Mutating a helical minibinder against MobA

An arginine juts from a loop of MobA, between a tyrosine and a glycine, offering a binder both a positive charge and a long stem to pack against. A second arginine follows the glycine, and a patch of leucine, methionine and proline lies nearby. The target, from Burkholderiales, is the molybdopterin-guanine dinucleotide biosynthesis protein MobA, and the binder is an 89-residue miniprotein. Nothing was assayed, so every structure and every effect on binding here is a model's prediction.

Target sequence: MKAVPVVVVLAAGAGTRFTGHPHKLTQPFANSTVLGTTLAQVKAAGMPLVVVTTPPLQDTLTLWVAREDVVVVPEAPRLRAGAPSPLGMGYSIAAGVRARGDAPGWMVLPGDMPLVQPGTLRAVVEGLTHHPIAYAQYRGRRGHPVAFAAELFSELATLTGDVGARRIVARYPSLAVDVHDPGVLMDLDTEDDLQRLREMEPGRPHSPPQPEGRATPA

Starting binder: SRDLANLAEVNRQKDAVQAELRVAFLKVVAYRRMGPGGARQAARYEARMRELEARLDELNRRARKYKRLLKERDPELARRLADKYDLND

In silico complex, binder last:
């Protein structure tokens, strides 16, 4: 009986507000939000998930995720005096893994990657059949998601700070899963590019029209 | 080392092609979201992506060649730079 790893969706980053929105993950995208679209890809893959988030985003997840599948972590401080915060990407991964500690494995997916296809998620999970780690790769460049077998629980559950799983990947045999999915490289840090593409298209306005200076035909 | 210089140049070319591929892919996504009205432009950028992918395949073959030559001809340098140039096999 082949159990399915749990997708740990990371939605606890500091989040830089876009114009008029609290976090980039709540930006409109594909008749949903960036995060909502990312979650839809996981659901379309037929995989269980847990979302690691912070209190400001917790209530927005009720459209997509049952309450028991949400893990809330403190928001990382920016101006803390003293020692560096234990919070960050590593802490968030650890929190999600601990919340599903009896899972047959975990697949880490950032919440800002709405273009990763469901078939990619399934292909990466299949890589765990013979390797303790598998990750998506597109045309020679490593991307997301990254999947981990259950034997790596202790390594993942003790991650702290903003250090991701890179050291764990370097320590164990891993499989690069070549996929025909450029979305594995496309976090939404390029939403300015998407906004520019929308503004360049004549069909659907998302911003105010140009000035109405039609009176100067001369 | 000549092999290292060649590998560095290939890596620079791969980065440039990846940047172009990112733009082309975002255009495909944008035009597909327009529905039928964007289908022709989406197809144009899908064709551009196939060209860029073929270029990356060639560059990846060249990178593997120079990595192999570097490991054979200067194994101490290859060990020292293994993480930077992904030479760990």
């Amino acid at each position: 009986m082949k159990a399915v790893p749990v997708v740990v969706v990371l939605a606890a980053g500091a989040g830089t507000r876009f114009t008029g929105h609290p976090h980039k993950l709540t930006q409109p995208f594909a008749n949903s939000t960036v995060l909502g679209t990312t979650l839809a890809q996981v659901k379309a893959a037929g995989m269980p998930l847990v979302v690691v988030t912070t209190p400001p985003l917790q209530d927005t997840l009720t459209l997509w995720v049952a309450r028991e599948d949400v893990v809330v972590v403190p928001e990382a401080p920016r101006l803390r005096a003293g020692a560096p915060s234990p919070l960050g990407m590593g802490y968030s991964i650890a929190a999600g893994v601990r919340a599903r500690g009896d899972a047959p494995g975990w697949m880490v997916l950032p919440g800002d990657m709405p273009l990763v296809q469901p078939g990619t998620l399934r292909a990466v999970v299949e890589g765990l059949t013979h390797h303790p780690i598998a990750y998506a790769q597109y045309r020679g460049r490593r991307g997301h998601p990254v999947a981990f077998a259950a034997e790596l629980f202790s390594e993942l559950a003790t991650l702290t700070g903003d250090v991701g799983a890179r050291r764990i990947v370097a320590r164990y045999p891993s499989l690069a899963v070549d996929v025909h999915d450029p979305g594995v490289l496309m976090d939404l840090d390029t939403e300015d590019d998407l906004q520019r593409l929308r503004e360049m298209e004549p069909g659907r306005p998302h911003s105010p029209p140009q000035p109405e200076g039609r009176a100067t035909p001369a | 080392s000549r092999d290292l210089a060649n590998l560095a140049e290939v890596n620079r070319q791969k980065d440039a092609v990846q940047a172009e591929l990112r733009v082309a892919f975002l255009k495909v996504v944008a035009y597909r979201r327009m529905g039928p009205g964007g289908a022709r432009q989406a197809a144009r950028y899908e064709a551009r992506m196939r060209e860029l992918e073929a270029r990356l395949d060639e560059l990846n073959r060249r990178a593997r060649k120079y990595k192999r030559l570097l490991k054979e001809r200067d194994p101490e340098l290859a060990r020292r730079l293994a993480d930077k140039y992904d030479l760990n096999d």

Below, target residues carry the label MobA; all others belong to the binder. At the start, the binder's first helix laid Leu21, Phe25, Leu26 and Val29 against nonpolar side chains, while its Asp15 paired with MobA Arg141. The second helix met MobA Arg139 with Glu53, Asp57 and Asn60. Each mutant was compared with the reference, the best design up to that point, initially this one.

L56I/D57L, in the second helix, gave a large predicted loss. Leu56 had only grazed MobA Arg139, whereas Asp57 had formed a salt bridge with it, which leucine cannot do. The missing charge is a plausible cause, but the mutant could not be placed reliably, and the two mutations were not separated.

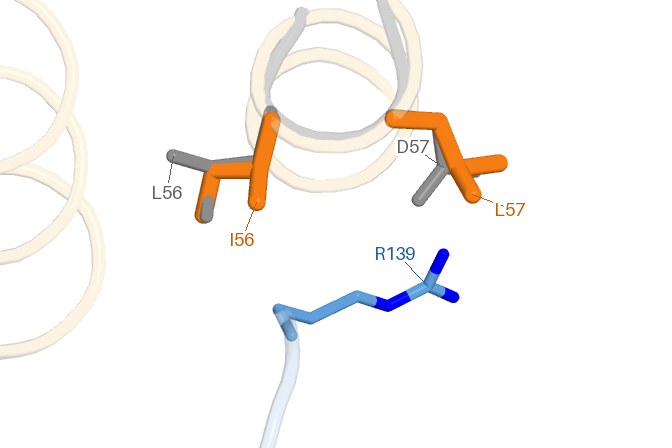
L56I/D57L overlaid on the reference pose near MobA Arg139, with old side chains gray, new ones orange and target residues blue. These views use one predicted model apiece and draw its polar contacts as dashes; only those that persist from model to model count as bonds in the text.

Y31H, in the first helix, left predicted binding essentially unchanged. Tyr31 had no lasting partner, and the histidine rested against MobA Met200 in a shifted pose. A new contact alone was not enough to displace the reference.

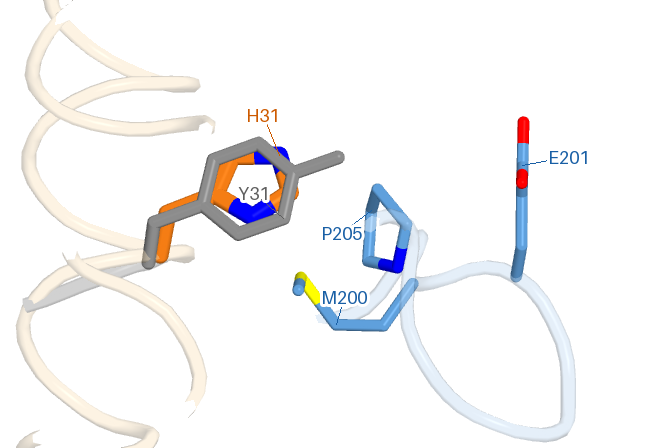
Y31H with MobA Met200, Glu201 and Pro205.

Q41E/N60I ranked worse. Position 41 stayed clear of the target either way, but isoleucine could not make Asn60's hydrogen bond to the backbone of MobA Arg139. The binder moved and Asp15 lost its salt bridge, suggesting that the asparagine had helped hold the loop in register.

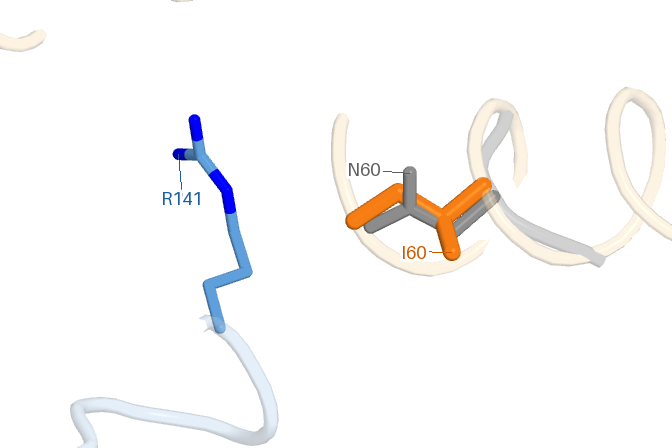
N60I near MobA Arg141, with the old binder overlaid on the new pose.

K27A/E53Q was predicted to destabilize the complex. Lys27 had merely brushed MobA Met200, but Glu53 had hydrogen-bonded to MobA Tyr138 and paired with MobA Arg139. The binder settled differently, with neutral Gln53 against MobA Arg171, so the acid may have helped specify where it docked.

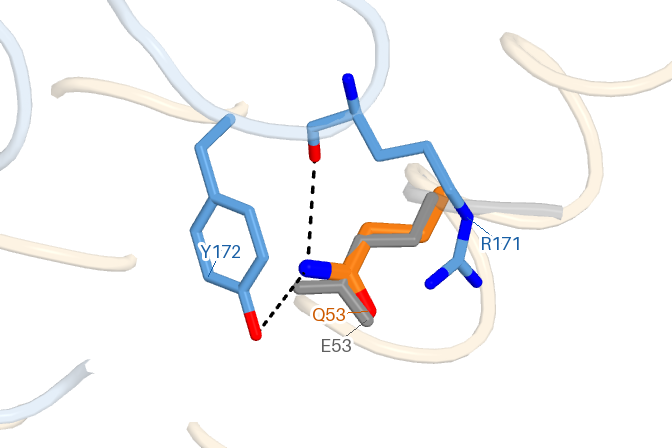
E53Q with MobA Arg171 and Tyr172, the old binder superposed on the new pose.

With L21E/F25R, predicted binding was far weaker. Leu21 had leaned on MobA Tyr138, and Phe25 had covered MobA Leu115, Pro182 and Met186. No dependable arrangement emerged, probably because charged groups are costly to strip of water and bury against such a greasy surface.

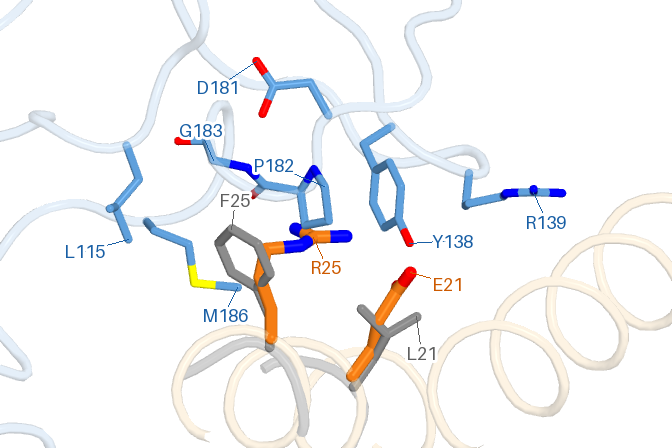
L21E/F25R on the reference pose, with MobA Leu115, Tyr138, Pro182 and Met186 among the residues drawn.

P36E ranked about level with the reference. Neither side chain, at the start of the second helix, engaged the target. Leu26 picked up a contact with MobA Asp193, to no evident benefit, and the mutation was dropped.

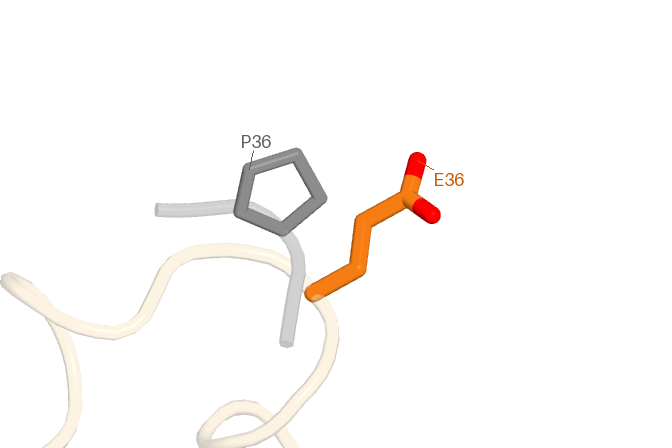
P36E, with no target residue close enough to draw.

L21Y/N60D ranked much worse. Tyrosine needs more room than Leu21 had occupied beside MobA Tyr138, and aspartate lacks the amide hydrogens that Asn60 could donate to the backbone of MobA Arg139. Either could have mattered, but the modelled complex was too uncertain to tell.

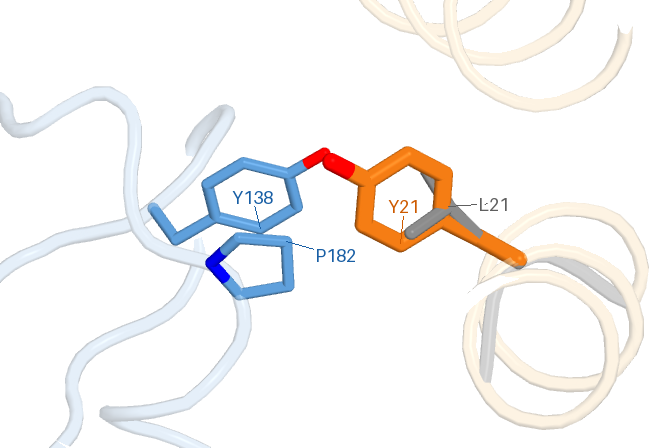
L21Y overlaid on the reference pose, beside MobA Tyr138 and Pro182.

D15S brought a predicted loss. Short, neutral serine gave up the salt bridge to MobA Arg141 and found no other partner, and the binder shifted. Because this mutation came alone, it points directly to the value of the aspartate.

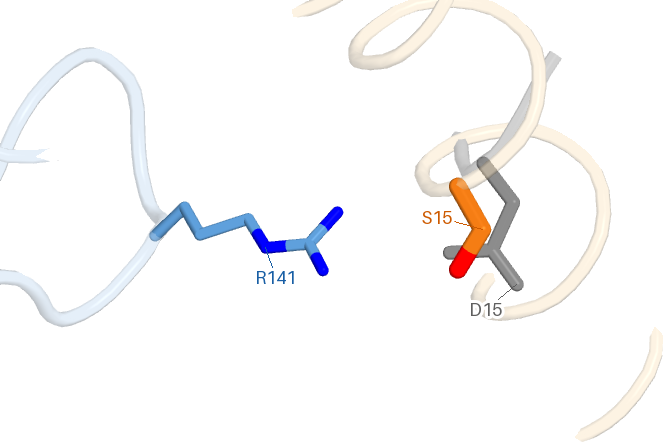
D15S with MobA Arg141.

For D15N/R33K, predicted binding was weaker. Asn15 hydrogen-bonded to MobA Arg141 but lacked the charge for a salt bridge, while position 33 stayed at the fringe, near MobA Ala30. New salt bridges, from Arg22 to MobA Asp187 and from Lys27 to MobA Glu212, did not compensate. As with serine, the lost charge seems the likely cost.

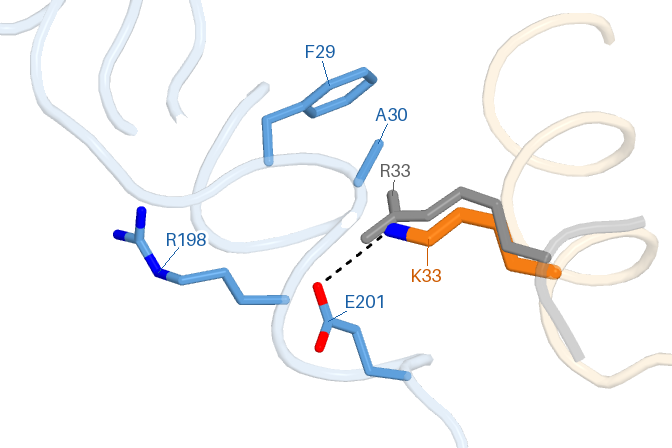
R33K with MobA Phe29, Ala30, Arg198 and Glu201.

K14R produced a predicted gain and became the reference. Lys14 had made no lasting contact, whereas the arginine hydrogen-bonded to the backbone of MobA Gly140 and lay against MobA Arg141. Gln18 also gained a hydrogen bond to MobA Arg141 and packing on MobA Leu185. Arginine's flat guanidinium group can both donate hydrogen bonds and stack, which apparently outweighed the closeness of like charges.

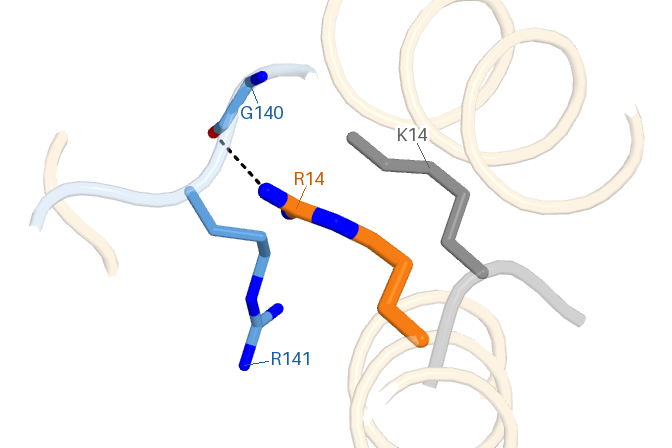
K14R with MobA Gly140 and Arg141.

D15Q/L56W ranked worse than this new reference. Gln15 lost the salt bridge to MobA Arg141. Leu56 had by now packed on both MobA Arg139 and Arg141, but tryptophan kept only the latter. Gln18 and Leu21 also lost their contacts, although Val23 reached MobA Arg196. The result fits a need for charge at position 15, though the bulky indole may have contributed.

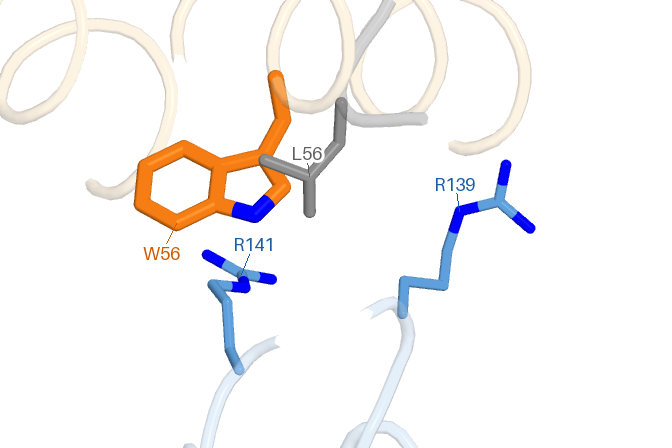
L56W with MobA Arg139 and Arg141.

A large predicted loss followed L26T/A30V. Leu26 had rested on MobA Leu197, and Ala30 on MobA Met200. In a shifted pose, Thr26 only skimmed MobA Leu188 and Asp193, and Val30 made no stable contact. Threonine probably covered too little nonpolar surface, and both new residues are branched near the backbone, which suits a helix poorly.

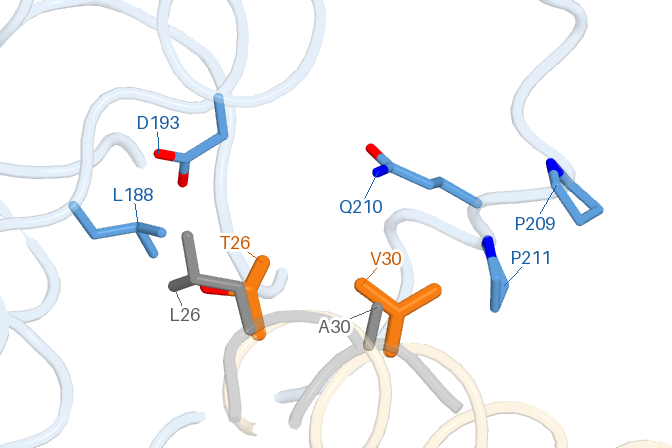
L26T/A30V with MobA Leu188, Asp193 and Pro209 to Pro211, the old binder overlaid on the new pose.

Q18F/L26F was predicted to stabilize the complex greatly, and it became the reference, carrying K14R with it. Phe18 traded glutamine's hydrogen bond for packing against MobA Arg139 and Arg141, while staying on MobA Leu185. Phe26 kept leucine's contact with MobA Leu197 and spread across MobA Leu115, Met186, Leu188 and Asp193. Met34 also replaced Lys27 against MobA Met200. Aromatic rings suit both arginine side chains and broad hydrophobic patches, so either mutation, or both, could explain the gain.

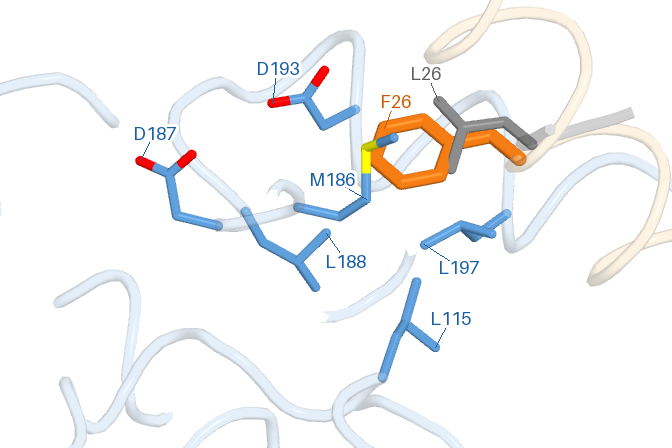
L26F with MobA Leu115, Met186, Asp187, Leu188, Asp193 and Leu197.

E58R/R61A made no appreciable difference to predicted binding. Both positions lie on the second helix, and neither engaged the target before or after, so the reference stood.

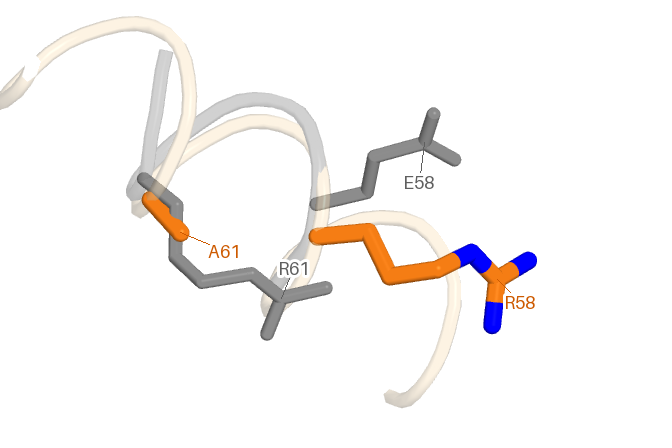
E58R/R61A, with no target residue near enough to show.

E58R alone ranked about the same as the reference. The reversed charge still had no partner on the target, which probably explains its lack of effect.

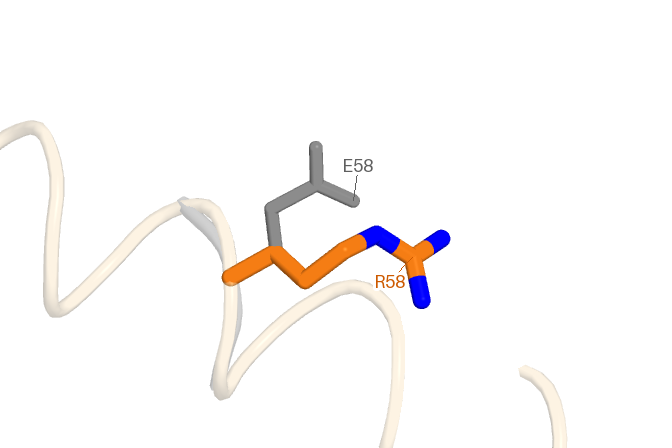
E58R with the old binder overlaid on the new pose and no target residue in range.

R61A alone was likewise neutral in the predictions. Position 61 stayed out of contact, though Arg33 came to rest on MobA Ala30. The double mutant therefore had not hidden two opposing effects, and neither mutation was kept.

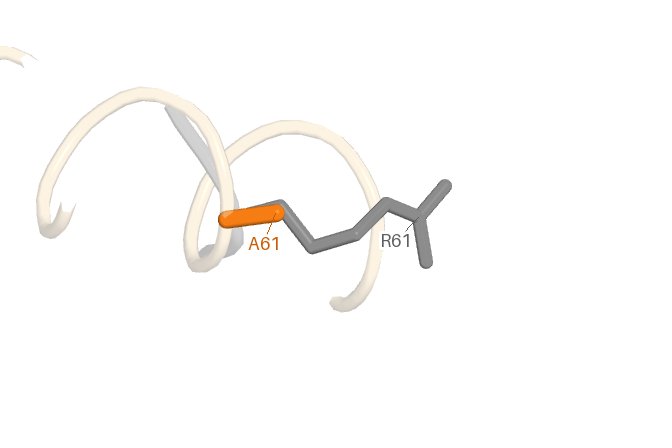
R61A, with no target residue within drawing distance.

F25I gave a predicted loss. Isoleucine retained phenylalanine's contacts with MobA Pro182 and Met186 but fell short of MobA Leu115. Phe26 also lost that leucine, and Met34 and Met49 lost their contacts, while Lys27 and Val29 gained others. Being hydrophobic was apparently insufficient here without the ring's reach.

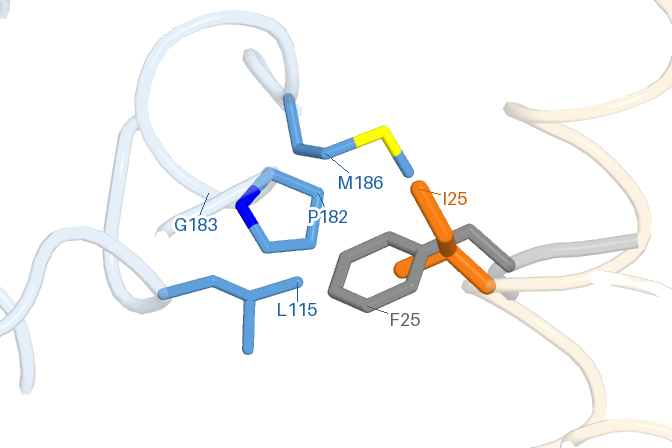
F25I with MobA Leu115, Pro182, Gly183 and Met186.

The best design overall was K14R/Q18F/L26F, which ranked far better than the start and had a confidently predicted interface.

Final binder: SRDLANLAEVNRQRDAVFAELRVAFFKVVAYRRMGPGGARQAARYEARMRELEARLDELNRRARKYKRLLKERDPELARRLADKYDLND

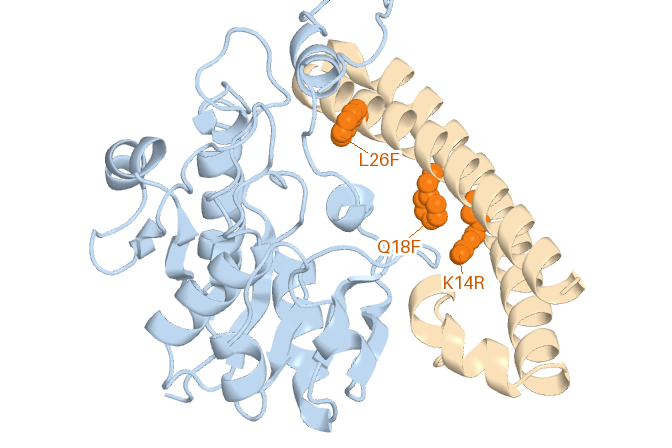
The final complex, with the target pale blue, the binder pale orange and the side chains that differ from the start as orange spheres.

The predictions favor a binder that covers MobA's hydrophobic patch with large rings. Phe25 and Phe26 share MobA Leu115 and Met186, flanked by Leu21 on MobA Tyr138 and by Val29 and Ala30 on MobA Leu197. Arg22 borders this core with salt bridges to MobA Asp187 and Asp193. At the arginine loop, the predictions favor aspartate at 15 for MobA Arg141, arginine at 14 for the backbone of MobA Gly140, and probably an aromatic ring at 18. Acids at 53 and 57 and asparagine at 60 also appear to suit MobA Arg139, although each was only changed alongside another residue.

The changes to avoid, by these predictions, are neutralizing those acids, putting charge into the hydrophobic core, and shrinking the side chains at 25 or 26. Positions away from the target, such as 36, 58 and 61, tolerated mutation but offered no predicted gain.